# Fitting a helical minibinder to a Methylophaga ATPase

How do you grip a surface where small, partly greasy side chains sit right beside charged ones? That is the problem posed by this site on an ATPase from an unclassified Methylophaga. One helix presents alanines and threonines, then a glutamate and an arginine, so a binder has to cover carbon without stranding charge.

Here is the target: MSNIYGELITPDTLQIERTLPGPIERVWRYLTEPELRQKWLAAGPMELEMGGEVTLVFNNNSLTTAGDLPPEKYADYGGEHIVRGNITACDPPFLLSYTWPMGDNENSEVRFQLTEHGDKVRLTVTHSRLLKSEQKLSVAGGWHVHLEFLLAQLNNQTPPPFWATHTTLEAEYARLFK

And here is our starting minibinder, 76 residues long: SIYELMTDEELDNALDATFEAARAAMRVAAEILEKDVDERSPKEQKRLEEAQELITFLILTASEIINILEAREAAQ

In silico complex, binder last:
């Protein structure tokens, strides 16, 4: 009985969960190692210590096929897009969090919590200190589609097309958050 | 496409129905994926594949409807 949709657990915080195949150390590698992380989210190095630098190098066009194009508002984000943040917690293999500057919001933060449930892993993603409705929609849609890619990678499944899914989910979240 | 013939209200209703169907298919897929591969019956594996195909179809349908609605709004 899983809820795969993100929820605003406070007015400024988005939370979304997934049940993933284990072991937990494999899931941890998909959060922390650039070559594994780029399969679902972004490449780029992480210094895994308090205050360490995080560089996320997104290339969302690389997650999908040539016929699946970004909508006009994201046309410039299909190629390389970089997010730079700093580690705020790191307790391998259970907890990773880092800051996520976005536009005029320099202080948003994402937290990844892993817990073991038998041979499965529950991943809880919490993105806090979101200031504007468009940030909440972007974060909800973005984490949802990227987590579908993580789930597909870990289950050796083909994910849905990235941009069509992102477009659909943002529109759906806009209706859900009203 | 058939959607180009619909009013904005008809498209909005179709989009809501498409979202409901996609959510239902996603719940089916998520429940099956909570089992290890070796714990899934052949019926469950086929059901997973059918749900994933349906999800993709519904996502593409929703995306088309959204693009039409956005294009109409931009023209006004």
């Amino acid at each position: 009985m899983s809820n795969i949709y993100g929820e605003l657990i406070t007015p400024d915080t988005l939370q979304i969960e997934r049940t993933l195949p284990g072991p937990i150390e494999r899931v941890w590698r998909y959060l922390t190692e650039p070559e594994l992380r780029q399969k679902w989210l972004a490449a780029g190095p992480m210094e895994l210590e308090m205050g360490g630098e995080v560089t996320l190098v997104f290339n969302n066009n690389s997650l999908t096929t040539a016929g699946d194009l970004p909508p006009e508002k994201y046309a410039d984000y299909g190629g390389e897009h970089i997010v730079r943040g700093n580690i705020t917690a790191c307790d391998p293999p259970f907890l990773l969090s880092y800051t996520w500057p976005m536009g005029d919001n320099e202080n948003s933060e994402v937290r990844f919590q892993l817990t073991e449930h038998g041979d499965k892993v529950r991943l809880t993603v919490t993105h806090s200190r979101l200031l504007k409705s468009e940030q909440k929609l972007s974060v909800a849609g973005g984490w949802h589609v990227h987590l579908e890619f993580l789930l597909a990678q870990l289950n050796n499944q083909t994910p849905p097309p990235f941009w069509a899914t992102h477009t659909t989910l943002e529109a759906e979240y806009a209706r859900l958050f009203k | 496409s058939i959607y180009e013939l619909m009013t904005d209200e008809e498209l909005d209703n179709a989009l809501d129905a498409t979202f409901e169907a996609a959510r239902a298919a996603m719940r089916v897929a998520a429940e099956i994926l909570e089992k290890d591969v070796d714990e899934r019956s052949p019926k469950e594996q086929k059901r997973l594949e059918e749900a994933q195909e349906l999800i993709t179809f519904l996502i593409l349908t929703a995306s088309e409807i959204i693009n039409i609605l956005e294009a109409r709004e931009a023209a006004q």

Every structure and binding outcome here is computed, and none comes from an experiment.

On the binder's first helix, Asp12 and Asp16 form salt bridges with target Arg175, Leu15 and Phe19 lean against that arginine, and Arg23 pairs with target Glu172. On its second helix, Ile59, Ala62, Ser63 and Ile66 lie along the target's alanines and threonines. Each variant is made from the best design so far, which we call the parent.

## 1. D16R/F19Y

Think of D16R/F19Y as a predicted downgrade to binding. In the parent, binder Asp16 pairs with target Arg175, while binder Phe19 nestles among target Thr168, Ala171, Glu172 and Arg175. The variant cannot be placed on the target with confidence. Arginine facing arginine may repel, and tyrosine's hydroxyl may fit poorly, but we cannot separate the two effects.

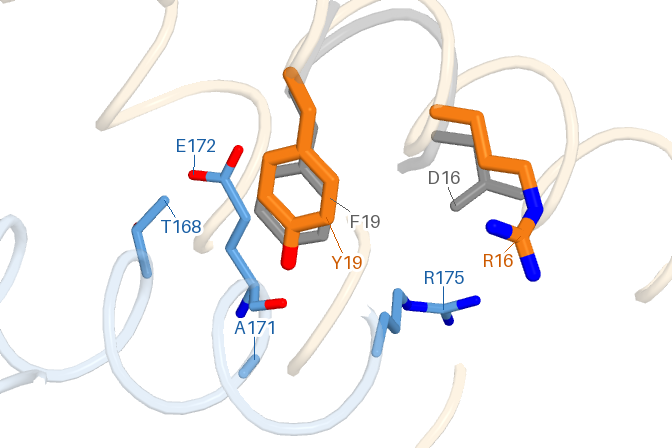
D16R and F19Y beside target Thr168, Ala171, Glu172 and Arg175, with old side chains gray, new ones orange and target residues blue. Here and below, any dashes link polar atoms that lie close in one sampled model; the text goes by what most predictions agree on, which may be fewer bonds.

## 2. E49D

For the binder carrying E49D, predicted association with the target is favored over the parent's. Glu49, on the binder's second helix, has no stable partner, and the shorter aspartate only grazes target Gln157. Elsewhere, binder Ile59 gains packing against target Thr168, so the benefit may come indirectly, from how the helix settles. We carry E49D forward.

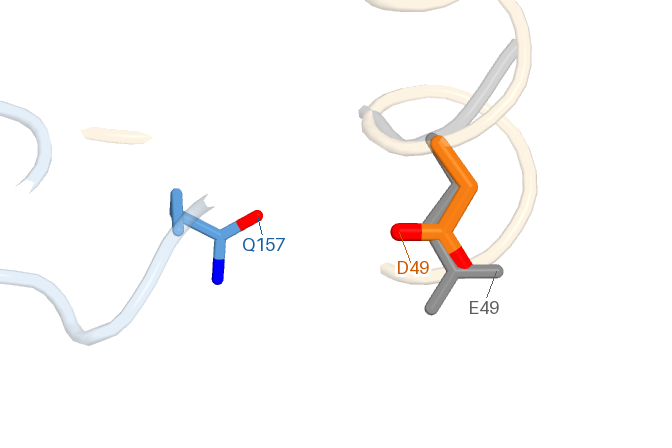
E49D with target Gln157.

## 3. Q45N/I66L

All told, the Q45N/I66L variant is predicted to bind far more weakly. The parent's Gln45 merely brushes target Gln157, while its Ile66 rests on target Thr167 and Ala171. Both mutations look conservative, yet no reliable binding arrangement emerges. Moving the side chain's branch at position 66 may spoil a close fit, though the shortened amide could also be responsible.

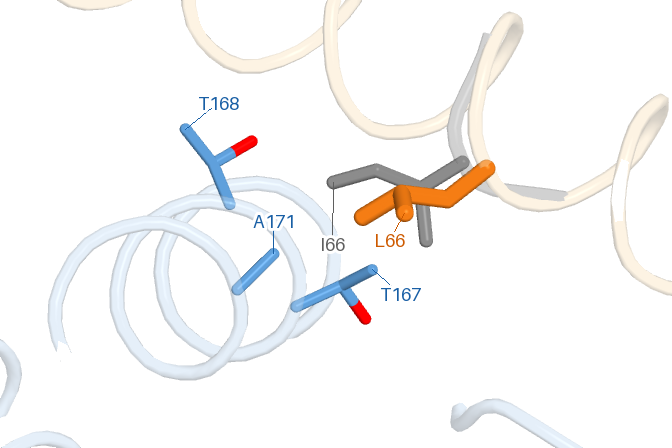
I66L, overlaid on the parent's pose, with target Thr167, Thr168 and Ala171.

## 4. E53K/S63D

If we make E53K/S63D, the binder is expected to bind far worse. Both positions are on its second helix, where Glu53 makes no lasting contact and Ser63 sits against target Ala164. The variant's placement becomes uncertain. A carboxylate is costly to strip of water beside a methyl group, which offers one explanation, but the charge reversal at 53 may contribute.

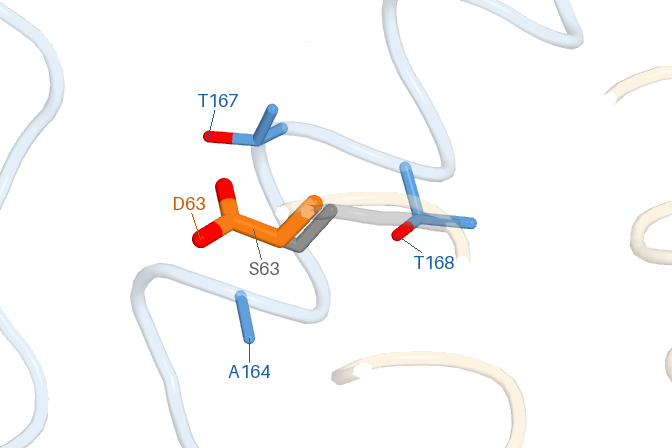
S63D, overlaid on the parent's pose, with target Ala164, Thr167 and Thr168.

## 5. Q52R

According to the prediction, Q52R decreases binding. Gln52, on the binder's second helix, hardly reaches target Gln157 in this parent, and arginine makes a hydrogen bond to it. But binder Ile59 loses its packing on target Thr168. The new bond apparently fails to pay for a poorer fit farther along the helix.

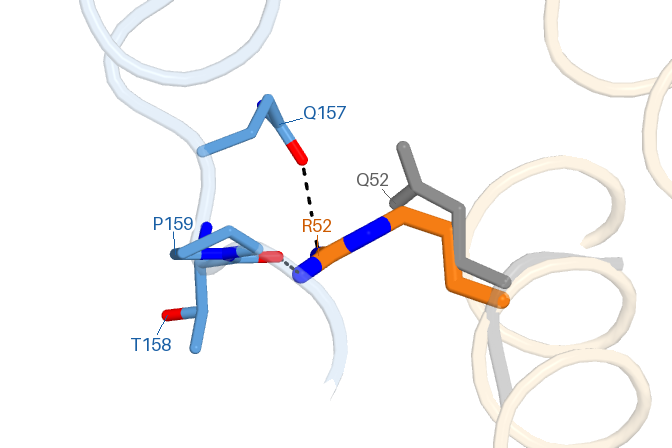
Q52R with target Gln157, Thr158 and Pro159.

## 6. D16N

The D16N variant's affinity is estimated to be far lower than the parent's. Asparagine keeps nearly the shape of binder Asp16 but lacks the charge behind its salt bridge to target Arg175. With that single change, we get no trustworthy pose. The natural inference is that negative charge here helps anchor the binder.

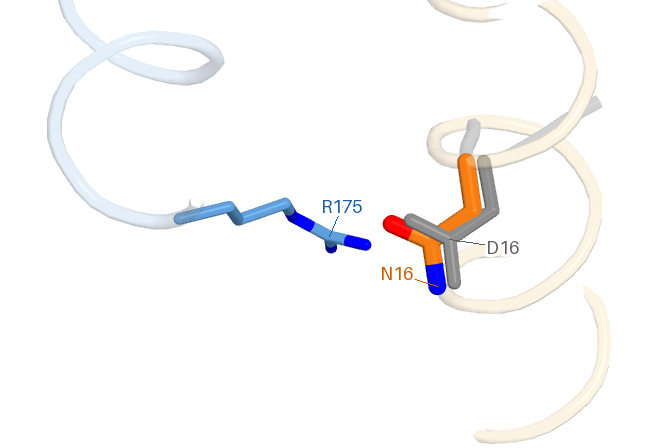
D16N, overlaid on the parent's pose, with target Arg175.

## 7. L15V

Think of L15V as a step down in predicted binding. Binder Leu15 lies against target Arg175, which the shorter valine scarcely reaches. Packing also disappears between binder Arg23 and target Glu172, and between binder Ile59 and target Thr168. Remember that arginine has a hydrocarbon stem as well as a charge, and leucine seems long enough to use it.

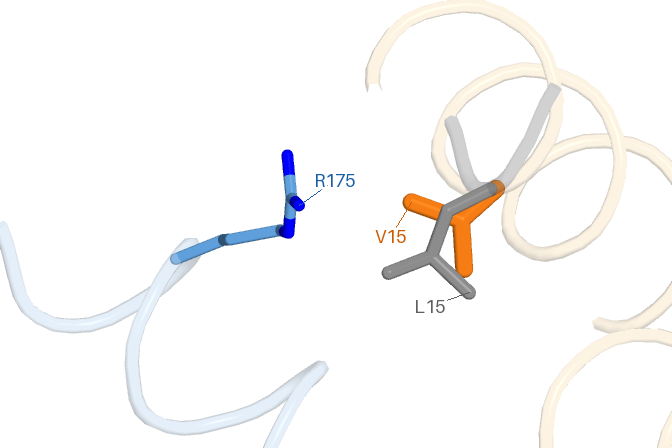
L15V with target Arg175.

## 8. A22R

With A22R, the modelled association is more favorable than the parent's. Ala22, on the binder's first helix, has no consistent contact. Arginine reaches across to hydrogen-bond with target Tyr5 and form a salt bridge with target Glu172, which plausibly explains the gain.

Other contacts shift too. Binder Leu33 trades target Leu151 for Gln157, to which binder Gln52 now hydrogen-bonds. Binder Arg23 stops packing on target Glu172, and binder Glu34 loses a hydrogen bond to target Ser2. We keep A22R.

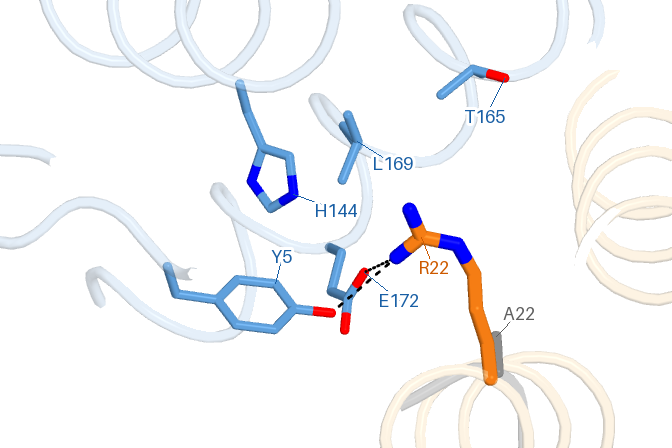
A22R with target Tyr5, His144, Thr165, Leu169 and Glu172.

## 9. D12S/F19D

All told, D12S/F19D gives much weaker computed binding. Binder Ser12 gives up the salt bridge to target Arg175. Binder Asp19 forms a new one, but sacrifices the phenyl ring's broad packing. Among other shifts, binder Asp16 loses its own bridge, and binder Arg23 comes close to the like-charged target Arg175. Either mutation could drive this, and the new ion pair evidently does not compensate.

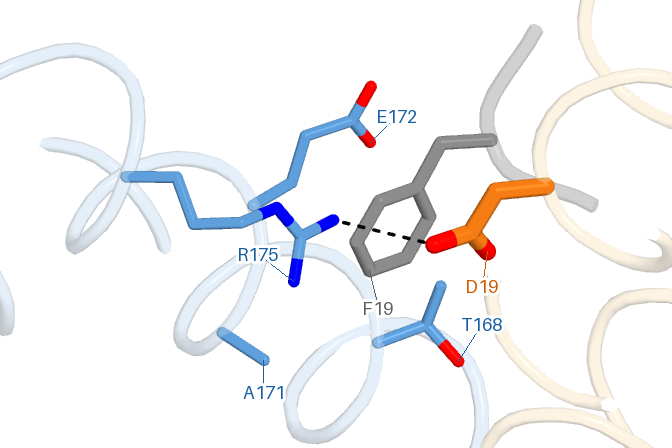
F19D with target Thr168, Ala171, Glu172 and Arg175.

## 10. M26D/R27K

Make M26D/R27K, and the binder is predicted to bind better. On its first helix, Asp26 rests on target Ile4 as methionine does in the parent, and Lys27, like the arginine it replaces, only skims target Met1. Binder Ile66 gains packing on target Thr168, but binder Ile59 loses its backbone hydrogen bond there, and binder Arg22 loses its bridge to target Glu172. These contacts do not readily explain the gain. Both mutations go forward.

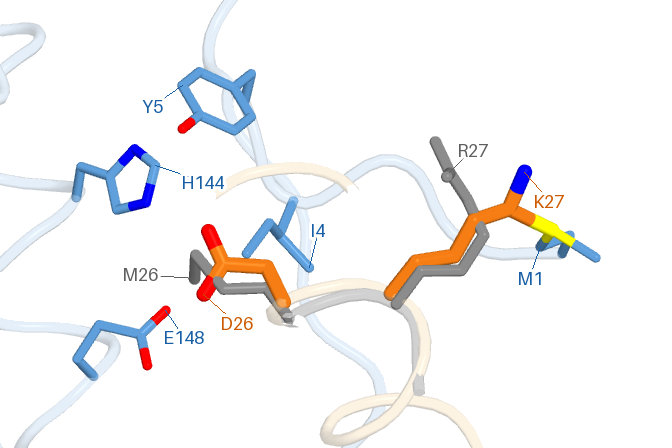
M26D and R27K with target Met1, Ile4, Tyr5, His144 and Glu148.

## 11. A62L

As modelled, A62L leaves binding about the same. Either side chain at binder position 62 sits on target Thr168. With leucine present, binder Arg22 gains hydrogen bonds and packing with that threonine, while binder Phe19 loses touch with it. The changes may simply cancel, and we stay with alanine.

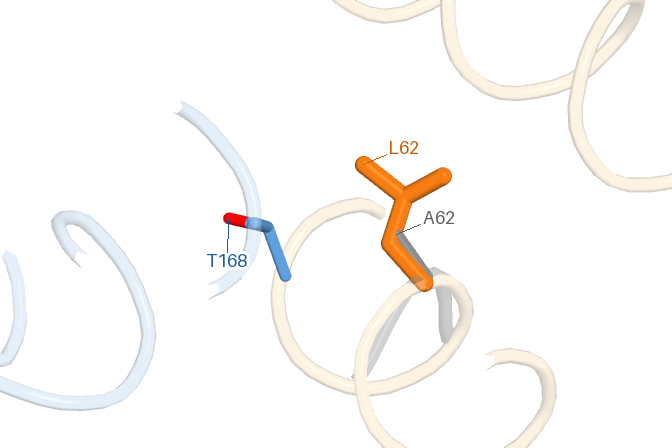
A62L with target Thr168.

## 12. K27R

The K27R variant's affinity is estimated to be close to the parent's. Binder Lys27 has only a glancing contact with target Met1, and the restored arginine has no steady one. This reversal leaves M26D standing without its companion, so the gain in variant 10 appears to belong mainly to the aspartate. The parent keeps Lys27.

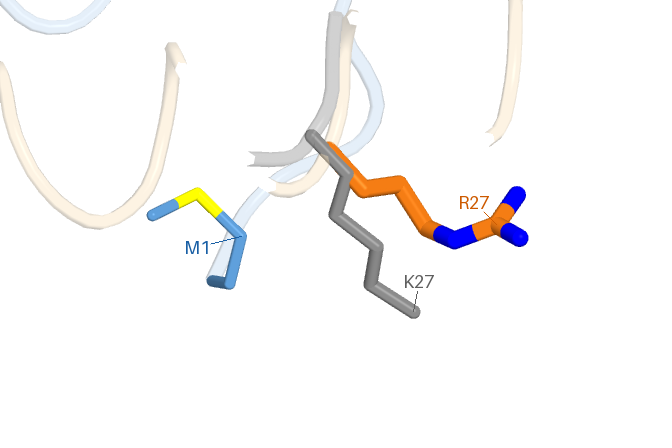
K27R with target Met1.

## 13. Q52R/S63L

Think of Q52R/S63L as a predicted upgrade. Binder position 52 goes from grazing target Gln157 to packing against it and hydrogen-bonding to the backbone of target Thr158. At binder position 63, a serine that hardly meets target Thr168 becomes a leucine covering target Ala164, Thr167 and Thr168.

Those three residues all offer methyl groups, a natural match for leucine. Since Q52R alone fares worse in an earlier parent, we might suspect that leucine supplies the gain, but this pair does not isolate it. We carry both forward.

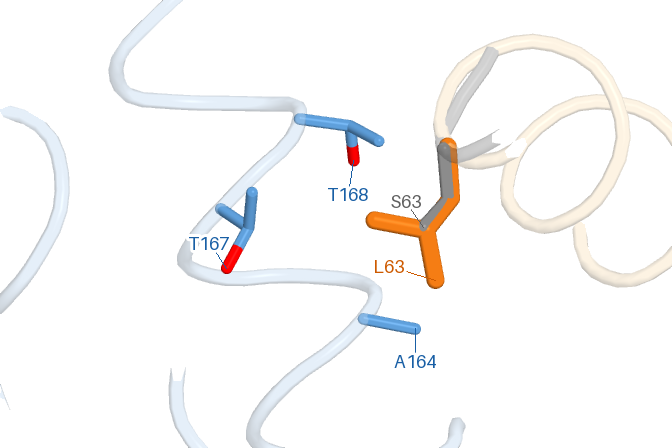
S63L with target Ala164, Thr167 and Thr168.

## 14. E34Y/A62H

For the binder carrying E34Y/A62H, predicted association is disfavored relative to the parent. Tyr34, ending the binder's first helix, preserves packing on target Thr19 and a backbone hydrogen bond to target Lys120, but drops glutamate's bond to target Ser2. Binder His62 still meets target Thr168, which gains a hydrogen bond from binder Arg22 and loses binder Phe19. Binder Asp12 and Leu15 also lose their hold on target Arg175. That loosening may be the cost, though we cannot assign it to either mutation.

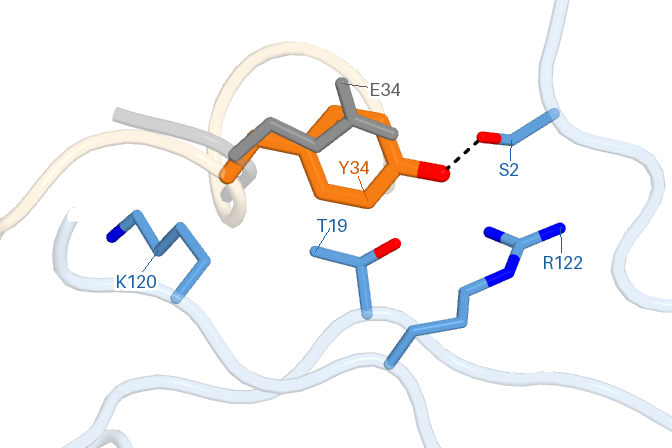
E34Y with target Ser2, Thr19, Lys120 and Arg122.

## 15. R40I/L60W

On balance, the R40I/L60W variant is computed to bind much as the parent does. In the binder's loop, Ile40 gives up arginine's faint contacts with target Asn155 and Gln157. Binder Leu60 only brushes target Ala164, whereas tryptophan spreads over target Asp68, Pro161 and Ala164.

Among other changes, binder Glu34 gains a salt bridge to target Arg122, while binder Asp36 loses one to target Lys120 and binder Arg52 loses its bond to target Thr158. Gains and losses seem to offset each other, and the parent stands.

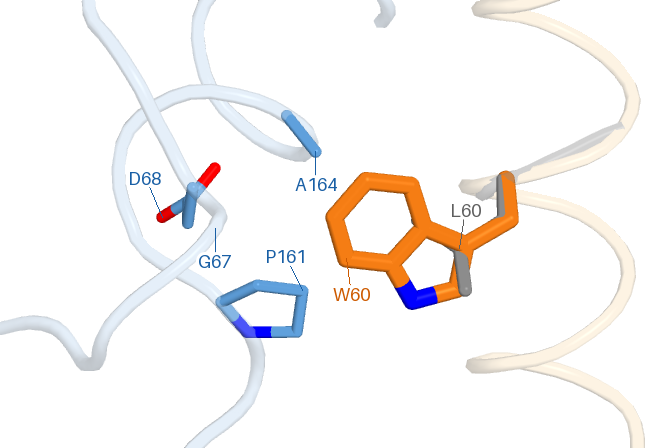
L60W with target Gly67, Asp68, Pro161 and Ala164.

## 16. F19L

If F19L is made, the binder is expected to bind worse. Its Phe19 spans target Thr168, Ala171, Glu172 and Arg175, whereas leucine retains only Glu172. Binder Arg22 gains a hydrogen bond to target Thr168, but binder Leu63 loses its packing there, and binder Leu33 leaves target Leu151. Being hydrophobic is apparently not enough at position 19, where the ring's breadth seems to matter.

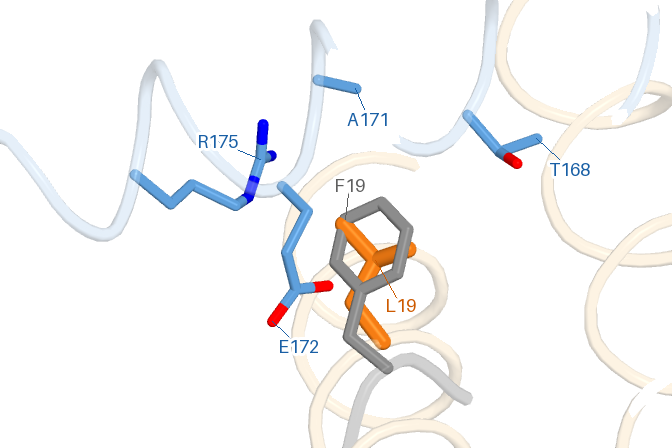
F19L with target Thr168, Ala171, Glu172 and Arg175.

## 17. E34D/R52Q

According to the prediction, E34D/R52Q leaves binding essentially unaffected. Binder Asp34 still rests on target Thr19 but loses the hydrogen bonds to target Ser2 and Lys120. Binder Gln52 loses the bond to target Thr158 and only grazes target Gln157. Unless the mutations offset each other, these bonds add little, perhaps because water serves as well. That again points toward Leu63 in variant 13, without proving it. We keep the parent.

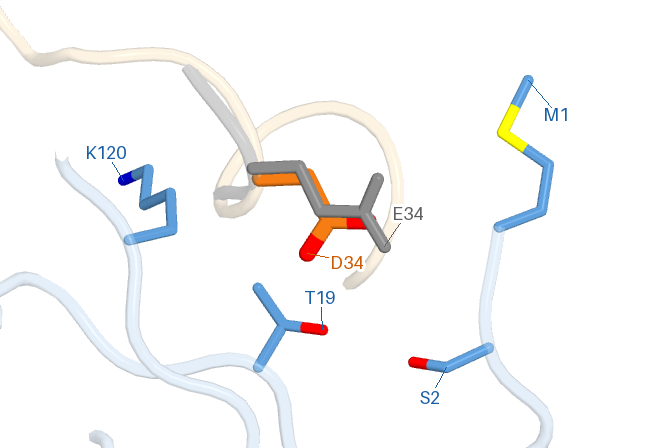
E34D with target Met1, Ser2, Thr19 and Lys120.

## What this target wants from a binder

The best design overall is variant 13, carrying A22R/M26D/R27K/E49D/Q52R/S63L. It is predicted to bind far better than the starting design, and its interface is modelled with confidence.

Here is its sequence: SIYELMTDEELDNALDATFEARRAADKVAAEILEKDVDERSPKEQKRLDEARELITFLILTALEIINILEAREAAQ

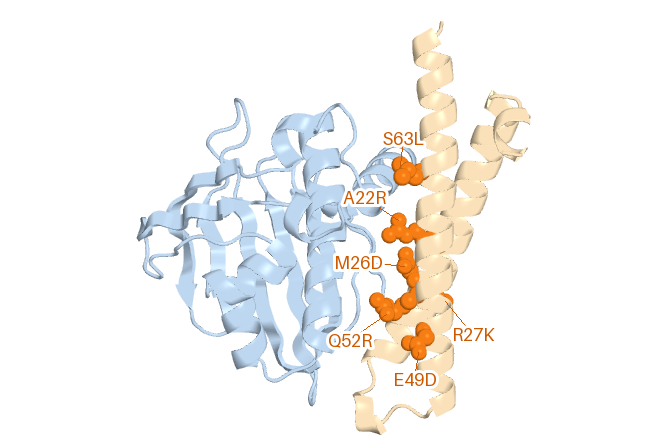
The whole final complex, with the target pale blue, the binder pale orange and side chains that differ from the start as orange spheres.

Above all, the predictions favor surrounding target Arg175 with both charge and carbon. On the binder, that means a negative charge at 16, leucine's reach at 15 and a broad phenyl ring at 19. Binder Asp12 joins this cluster, although it is never tested alone. Nearby, the predictions favor arginine at binder position 22, which ends up packing on target Leu169 while binder Arg23 pairs with target Glu172. They also favor aspartates at binder positions 26 and 49, for reasons their direct contacts leave unclear.

Along the target's alanines and threonines, the favored binder face is nonpolar: Ile59, Ala62, Leu63 and Ile66. Extra bulk at 60 or 62 brings no predicted gain in the variants tried, position 27 accepts either lysine or arginine, and hydrogen bonds from 34 and 52 look negotiable.

What should we avoid? The predictions argue against neutralizing binder Asp16, shortening Leu15 or giving up the ring of Phe19. On the less direct evidence of paired mutations, they also counsel caution about putting a charge at binder position 63 or reshaping Ile66.